# Ranking substitutions in a minibinder against bacterial arginase

Target, a bacterial arginase: MNTLRLLYPQWQGGDIARLVLELNKEDSSLGYYLGAELLEFLAPKNVTSKTAKVPISLEYSRESKNGILNYDEIVAQSKAALEILNAQKPDKILTLGGECSVSVVPFSYLAHKYSGDVAIVWIDAHKDLNLQGDSYEGYHAMALAATFGLIDKEGIARILPAHFSPKDSILVGVRDFEGKKERCEEIGVKVLSPEEARDSTKLLEWLKSRGKSKVVVHFDLDVLDPSELIMAVGVVENGLKIAEVVNLINAINTNYDLVGLTIAEHMPRVAIKLRNMMRELPLFE

Starting minibinder: MTKEERKFLAELVQKAKEIYDTLNEAYGPSKDHAMPRIGFKDVFNEFIEKFGYTQEEFLETVLEVLLEAGVEDYKENLELVKWILNN

Predicted complex (target, then binder):
């Protein structure tokens, strides 16, 4: 099995300047870029996997198109990521991001590669089911919806080699719905609360019901309780513990073919704990 | 600190310097790249707290590990760490 480590330091999907007002806009906007750089540095040395880096612009443009901030950069970087994947033809992908939208292309590639025999497990404090026309234009908040082909149907959605069905995806650990809790039911995505996600029982029951042999996991670090790891944005109490998420991901890898894992939304504020956590996760070999 | 932890610290300090050099090249010279400053301040304080150092003891350790690793520009690296911790 050929595993690719994909460095995807995309920052453009997050409107961090709006969220970290005490810093100037340029400095705050690069948080996810620098977070991905630190993730790559902290990751275990890998003697069997190849590494590729998506070319990411450092230009500060903030132009919106079609209700998506930094649209042109996101499109160009999505095409570049897909070119890398089509050239490398990996069987498995470890993505070190960047904001949450870095999962869209790798997951779509894997869904195409495996003829739709893939379920999504989206571990996140947020739903990432925002749509164009919502007041927040950050693509990272649309990321899960984008995997369904619901975002930019004549542009980004056409670039993607495949789309997932919402019924084959599950949100795990969501505790901040941003006032739009009904959106999950409207689109048709299953939700496990933090309490339901304390162990793998309900997650594995749901996965069994889907009949897929392969799984892709999105791990947004903001799902973690602030006592475990403090992020610069999106701090919500009563999150999951590091050990709980590690156990969930390893339970998936034991029972299914885990073909994709994304670590997303790192702001570069923690090193030792994060290094130790990554050593316990699959696909870092 | 073990040998492995000392090597890790030397590499981490060099990574911080590399980031500053990259930002200076991209955006022009500045002492204050606030996001990496705030982030690495937290990272270095994580080390200080884990190992029970004073700031002075930590800076002495940083100097030692940079010299052990043969870092030619160790003075610039050490000055960056000092600046990050004090600002």
């Amino acid at each position: 099995m050929n595993t690719l480590r994909l460095l995807y330091p995309q920052w453009q999907g997050g409107d961090i300047a709006r969220l970290v007002l005490e810093l100037n806009k340029e400095d705050s906007s690069l948080g996810y870029y620098l977070g991905a750089e630190l993730l790559e540095f902290l990751a275990p040395k890998n003697v069997t996997s190849k590494t590729a880096k998506v070319p990411i612009s450092l230009e500060y443009s903030r132009e919106s198109k079609n209700g998506i901030l930094n649209y042109d950069e996101i499109v160009a970087q999505s095409k570049a990521a897909l070119e890398i994947l089509n050239a490398q033809k990996p069987d498995k992908i470890l993505t070190l991001g960047g904001e949450c939208s870095v999962s869209v292309v790798p997951f779509s590639y894997l869904a195409h590669k495996y003829s739709g025999d893939v379920a999504i497990v989206w571990i996140d404090a947020h739903k990432d089911l925002n749509l164009q026309g919502d007041s927040y234009e950050g693509y990272h908040a649309m990321a899960l919806a984008a995997t369904f082909g619901l975002i930019d149907k004549e542009g980004i959605a056409r670039i993607l080699p495949a789309h997932f069905s919402p019924k084959d995806s599950i949100l795990v650990g969501v505790r901040d719905f941003e006032g739009k809790k009904e959106r999950c039911e409207e689109i048709g995505v299953k939700v496990l609360s933090p309490e339901e996600a304390r162990d793998s029982t309900k997650l594995l029951e749901w996965l069994k019901s889907r009949g897929k042999s392969k799984v892709v996991v999105h791990f947004d670090l903001d799902v973690l309780d602030p006592s475990e790891l403090i992020m610069a944005v999106g701090v919500v109490e009563n999150g999951l513990k590091i050990a709980e998420v590690v156990n969930l991901i390893n339970a998936i890898n034991t029972n299914y073919d885990l073909v994709g894992l994304t670590i997303a939304e790192h702001m570069p504020r923690v090193a030792i704990k994060l290094r130790n956590m990554m050593r316990e996760l699959p696909l870092f070999e | 600190m073990t040998k492995e932890e000392r090597k890790f610290l030397a590499e981490l300090v060099q990574k911080a310097k590399e980031i500053y050099d990259t930002l200076n090249e991209a955006y022009g010279p500045s002492k204050d790249h606030a996001m990496p400053r705030i982030g690495f301040k937290d990272v270095f304080n994580e080390f200080i707290e884990k190992f029970g150092y004073t700031q002075e003891e930590f800076l002495e350790t940083v100097l030692e590990v940079l010299l052990e690793a043969g870092v030619e520009d160790y003075k610039e690296n050490l000055e960056l760490v000092k600046w990050i911790l004090n600002n």

All structures and binding effects described here were computed, and none was measured in an experiment.

## Candidate 1: F8D

The sequence containing F8D was predicted to bind far more loosely than the starting design, which remained the reference, meaning the best design so far. In binder helix 1, Phe8 had rested against the target's Phe41, Leu42 and Arg275. Aspartate formed a salt bridge with that arginine but gave up the packing, suggesting that a charge pair could not replace the nonpolar contact.

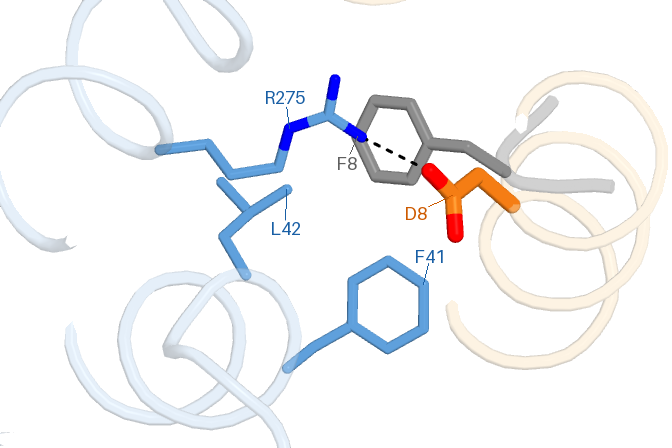
F8D is shown with the old side chain in gray, the new one in orange, and target Phe41, Leu42 and Arg275 in blue. These views use one predicted model apiece and draw its polar contacts as dashes; only those that persist from model to model count as bonds in the text.

## Candidate 2: K15R and E46V

Relative to the reference, K15R with E46V was expected to bind far worse. The variant could not be placed reliably on the target, so only the old contacts offered clues. Binder Lys15 had paired with target Glu37, while Glu46, in binder helix 2, had hydrogen-bonded to the backbone of target Ala271, Ile272 and Lys273. A valine side chain cannot make those bonds, although either substitution could have contributed.

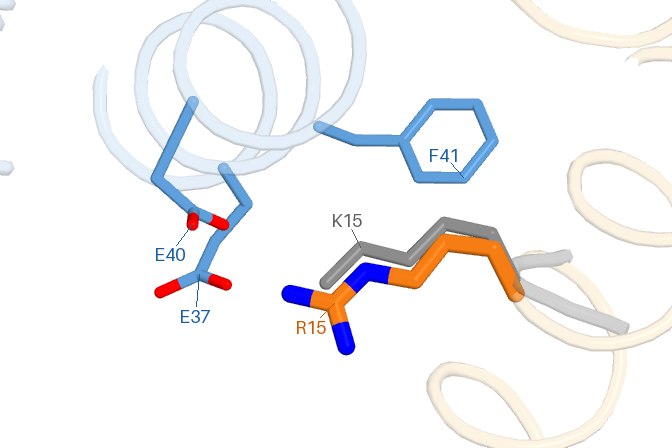
K15R is overlaid on the earlier design's pose, near target Glu37, Glu40 and Phe41.

## Candidate 3: D42Y

D42Y was predicted to benefit binding, and this candidate became the reference. In binder helix 2, Asp42 had formed a salt bridge with target Arg269. Tyrosine lay against the same arginine without the charge pairing, perhaps because a broad ring suits arginine's long chain and flat, charged tip. Binder Glu46 also gained contact with target Val270.

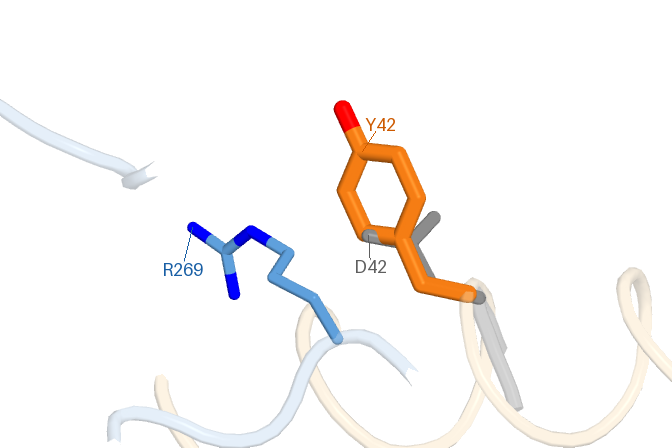
D42Y is shown beside target Arg269.

## Candidate 4: I19L

With I19L, modelled binding improved, and the substitution joined D42Y in the reference. In binder helix 1, Ile19 had contacted target Leu34; leucine kept that contact and also reached target Glu37. The two side chains are the same size, so the gain plausibly came from moving the branch point farther from the backbone, which also tends to suit a helix.

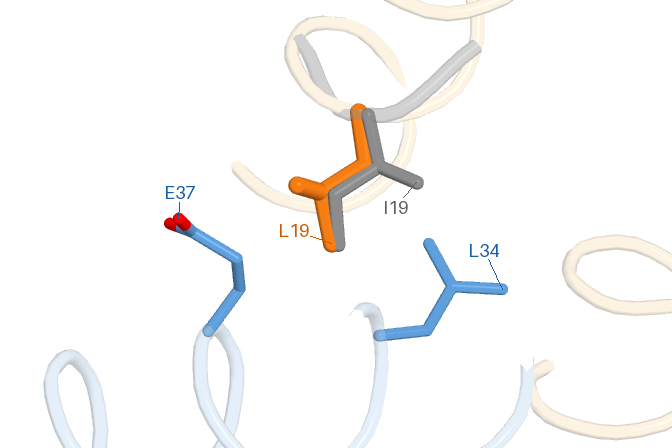
I19L is shown with target Leu34 and Glu37.

## Candidate 5: Y42Q

The call for Y42Q was that predicted binding went down, so tyrosine stayed. Glutamine still leaned on target Arg269, but binder Met35, Ile38 and Glu46 lost their respective contacts with target Gly31, Leu23 and Val270. This suggested that tyrosine offered something beyond the absence of a negative charge, probably its aromatic surface.

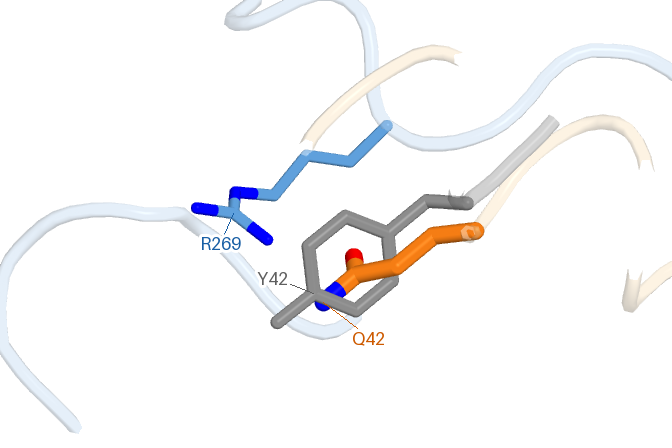
Y42Q is shown next to target Arg269.

## Candidate 6: L19Y and F47W

Given L19Y and F47W, the model expected diminished binding, and neither was kept. Binder Tyr19 retained leucine's contacts and added hydrogen bonds to the backbone of target Leu34 and Leu38. In binder helix 2, Trp47 met target Ile272 as phenylalanine had. Binder Met35 lost touch with target Leu34, but the contacts did not clearly explain the decline.

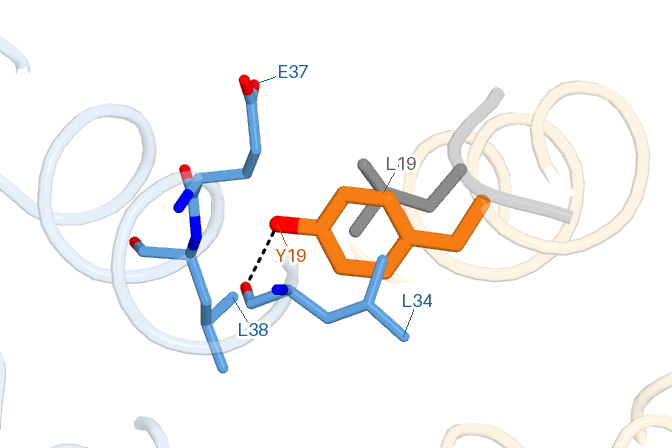
L19Y is shown with target Leu34, Glu37 and Leu38.

## Candidate 7: K31N and E46L

The sequence containing K31N and E46L was predicted to bind far more loosely, and no dependable bound arrangement emerged. Lys31, in a binder loop, had only grazed target Glu26, whereas binder Glu46 had held the target backbone from Ala271 to Lys273. Replacing that hydrogen-bond acceptor with a nonpolar group seemed the likelier cause, though it was not tested alone.

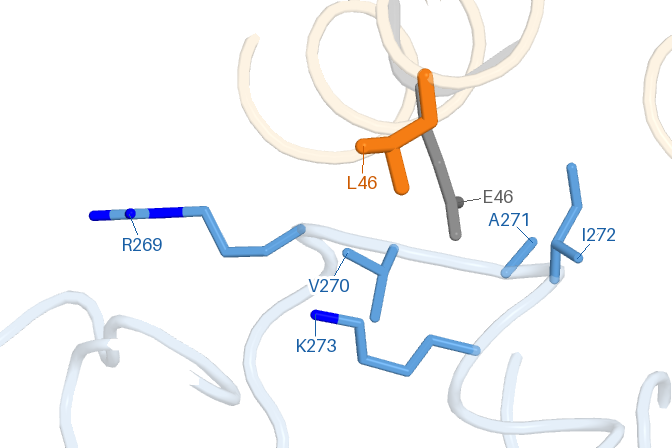
E46L is overlaid on the earlier design's pose, beside target Arg269 through Lys273.

## Candidate 8: F8G and K31A

Relative to the reference, F8G with K31A was expected to bind far worse. Its position on the target was uncertain. Glycine removed the binder ring that had covered target Phe41, Leu42 and Arg275, and it also tends to loosen helices. Those effects probably outweighed shortening the binder's peripheral Lys31, but the substitutions were not separated.

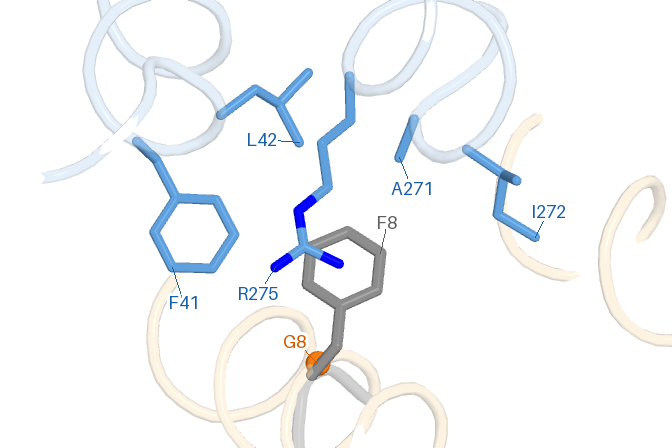
F8G is overlaid on the earlier design's pose, near target Phe41, Leu42, Ala271, Ile272 and Arg275.

## Candidate 9: H33Y and Y42E

Together, H33Y and Y42E were predicted to be detrimental to binding, and the reference stood. In the binder loop, Tyr33 engaged target Asp27 through packing and a backbone hydrogen bond, where histidine had hardly reached it. Binder Glu42 restored a salt bridge with target Arg269, while binder Met35 and Ile38 lost some packing. The result fitted a preference for a ring at position 42 without isolating it.

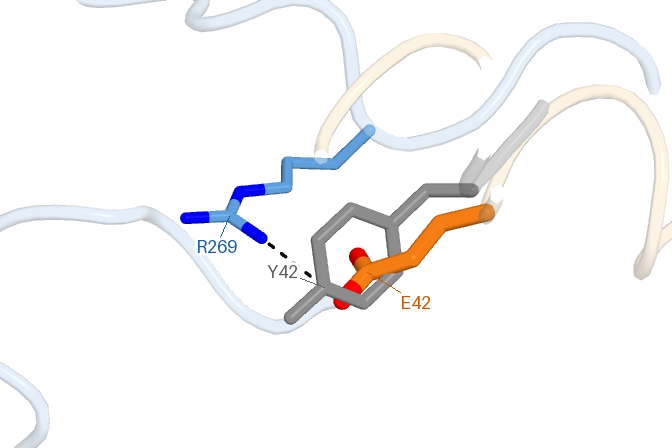
Y42E is shown beside target Arg269.

## Candidate 10: G39Y and V43S

With G39Y and V43S, computed binding weakened sharply. In binder helix 2, Gly39 had just brushed target Pro268, and tyrosine spread across target Leu38, Pro268, Arg269 and Val270. Binder Ser43, however, largely gave up valine's contact with target Arg269 and Val270. Crowding at one position, lost nonpolar packing at the other, or both could have been responsible.

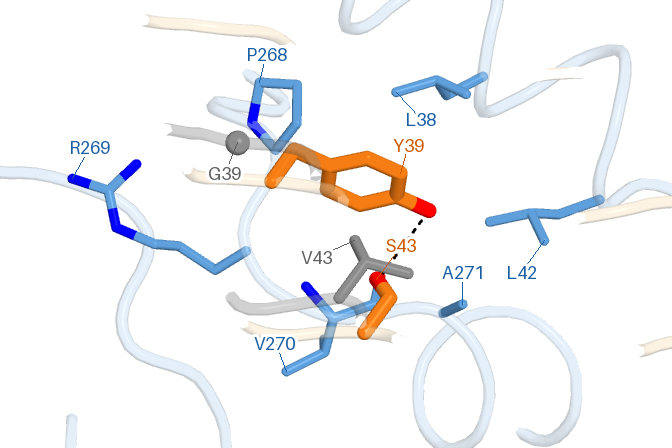
G39Y and V43S are shown with target Leu38, Leu42 and Pro268 through Ala271.

## Candidate 11: L12G and L23M

For L12G with L23M, both in binder helix 1, the prediction was that binding went down. Leu12 had nestled against target Phe41 and Ala271, and glycine left almost none of that contact. Binder Met23 reached target Leu30 more fully than leucine had. The gap at position 12, or a more flexible helix, may have outweighed that gain.

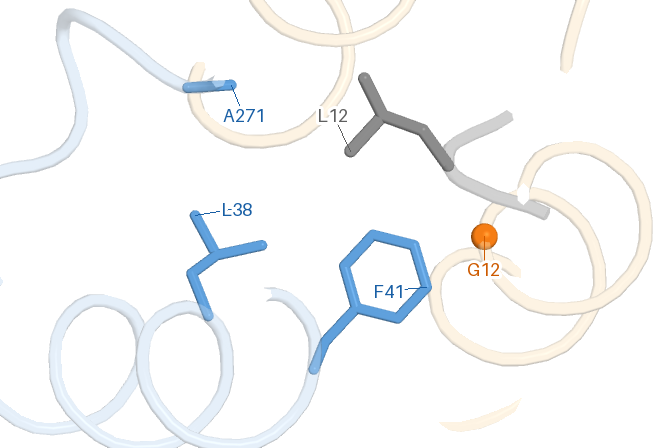
L12G is shown with target Leu38, Phe41 and Ala271.

## Candidate 12: F40V

Given F40V, the model expected greatly diminished binding. Phe40, in binder helix 2, had reached target Leu38, whereas the shorter valine made no lasting contact with the target. Contacts also shifted at binder Leu12, Met35 and Val43, so the ring may have helped seat both interface helices in addition to touching the target itself.

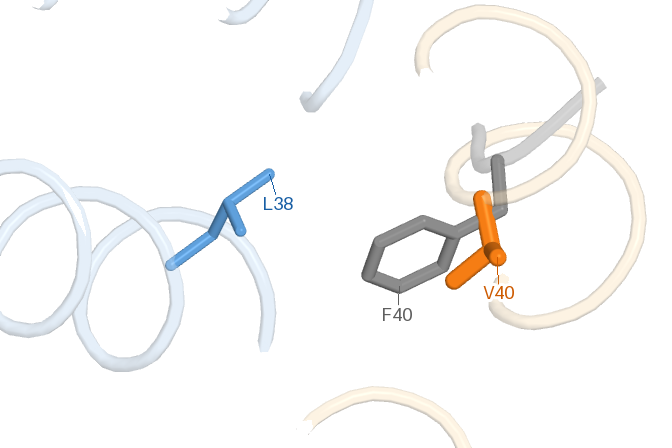
F40V is shown near target Leu38.

## Candidate 13: F8L and F51Y

The sequence containing F8L and F51Y was predicted to bind far more loosely. Binder Leu8 still met target Arg275 but missed Phe41 and Leu42. In binder helix 2, Tyr51 lost phenylalanine's faint contact with target Ile272. A new salt bridge from binder Glu4 to target Arg275 apparently could not compensate. The loss of packing echoed F8D, though F51Y may have shared the blame.

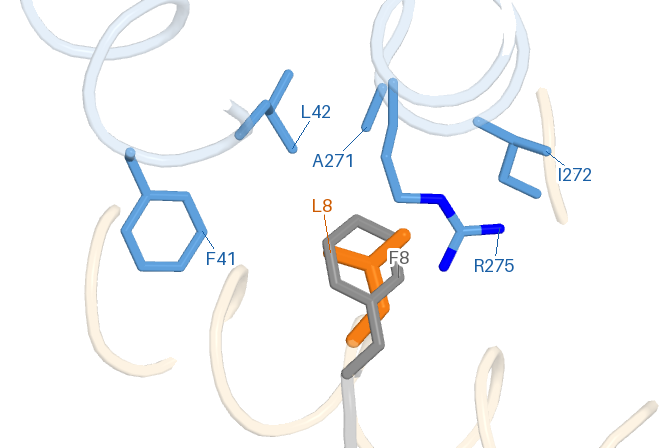
F8L is shown with target Phe41, Leu42, Ala271, Ile272 and Arg275.

## Candidate 14: H33Q

Relative to the reference, H33Q was expected to bind better, and it was carried forward with I19L and D42Y. Binder His33 had only skimmed target Asp27, and glutamine had no persistent target partner. Elsewhere, binder Leu23 replaced Tyr27 against target Leu30, and binder Met35 reached target Leu23. The loop may have settled differently, but no direct contact explained the gain.

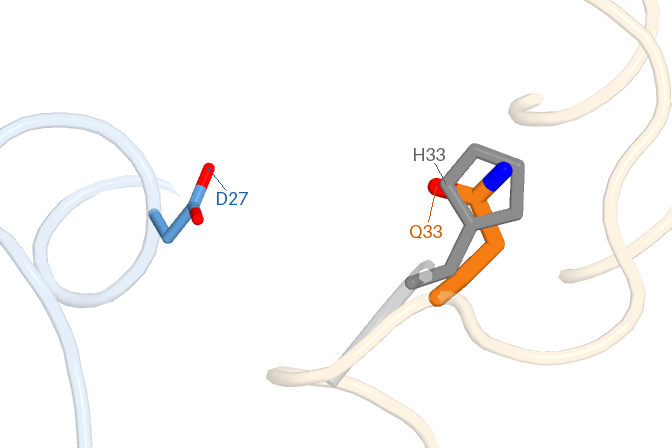
H33Q is shown near target Asp27.

## Candidate 15: V43W

V43W was predicted to be strongly detrimental to binding. Binder Val43 had fitted against target Pro268, Arg269 and Val270, with a hydrogen bond between its backbone and that of Arg269. Tryptophan also reached target Leu38, Phe41, Leu42 and Ala271, but that bond disappeared, as did the one from binder Glu46 to target Lys273. The bulky ring probably pushed helix 2 out of its close fit.

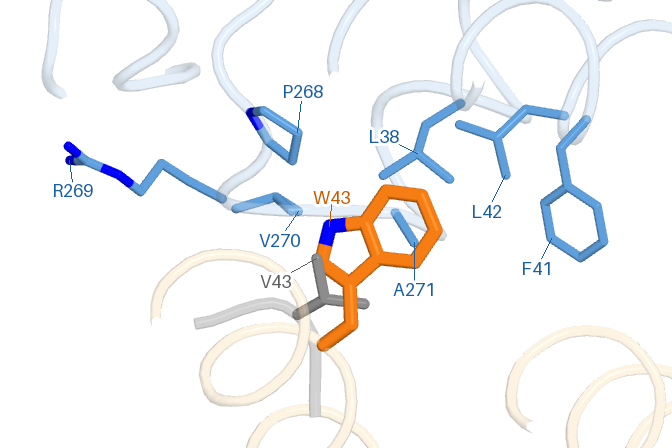
V43W is shown with target Leu38, Phe41, Leu42 and Pro268 through Ala271.

## Candidate 16: P36F and L78Y

With P36F and L78Y, modelled binding improved, and both entered the reference. The contacts did not explain why: binder Phe36 touched target Leu34 less than proline had, and position 78, in binder helix 4, had no stable target contact before or after. Removing proline might have relaxed helix 2, or either ring might have improved the binder's internal packing, but neither substitution could be credited alone.

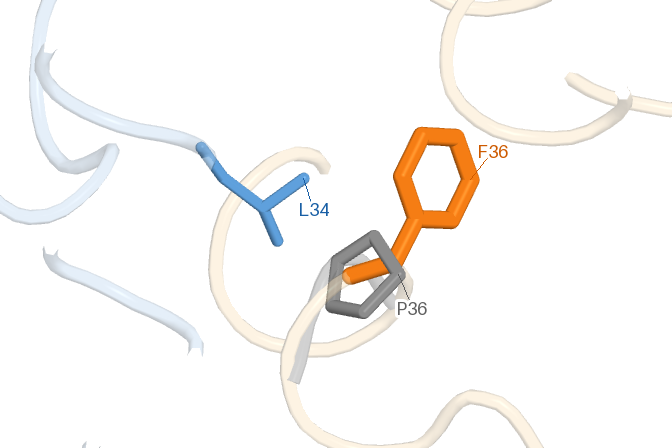
P36F is shown near target Leu34.

## Candidate 17: K15M

The call for K15M was that predicted binding stayed about flat, so the reference kept lysine. Binder Lys15 had lain against target Phe41 and formed a salt bridge with Glu37. Methionine kept the Phe41 contact and exchanged Glu37 for target Leu38, suggesting that nonpolar packing roughly repaid the lost charge pair.

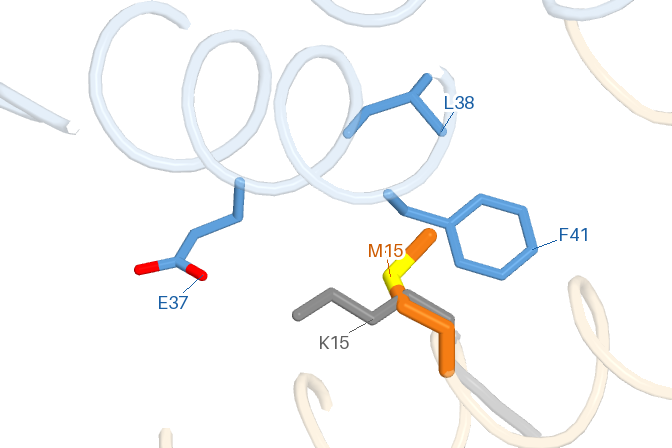
K15M is shown with target Glu37, Leu38 and Phe41.

## The resulting design: I19L, H33Q, P36F, D42Y and L78Y

Candidate 16 ranked best overall. It was predicted to bind far better than the starting design, and its interface was modelled with confidence.

Final sequence: MTKEERKFLAELVQKAKELYDTLNEAYGPSKDQAMFRIGFKYVFNEFIEKFGYTQEEFLETVLEVLLEAGVEDYKENYELVKWILNN

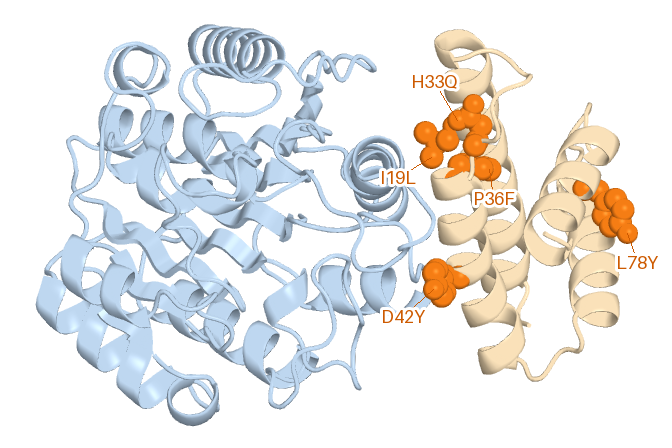
The whole final complex is shown with the target in pale blue, the binder in pale orange, and side chains that differ from the start as orange spheres.

## What the predictions favored for this target

On binder helix 1, the predictions favored Phe8 against target Phe41, Leu42 and Arg275, and leucine at position 19 against target Leu34 and Glu37. A nonpolar side chain at position 12 also seemed useful, though the evidence came from a paired change. Position 15 accepted either lysine or methionine.

On binder helix 2, they favored a large nonpolar ring at position 40, tyrosine at 42 against target Arg269, and a compact valine at 43 against the target loop from Pro268 to Val270. Binder Glu46 appeared to anchor this helix by accepting hydrogen bonds from the backbone of target Ala271, Ile272 and Lys273, although it was only replaced alongside other substitutions. Binder Gln33 and the pair Phe36 and Tyr78 were also preferred, for reasons the contacts left open.

The predictions argued against shrinking binder Phe8 or Phe40, making position 46 nonpolar, or forcing a bulky ring into position 43. At binder positions 8 and 42, they favored aromatic packing over a salt bridge to the neighboring target arginine.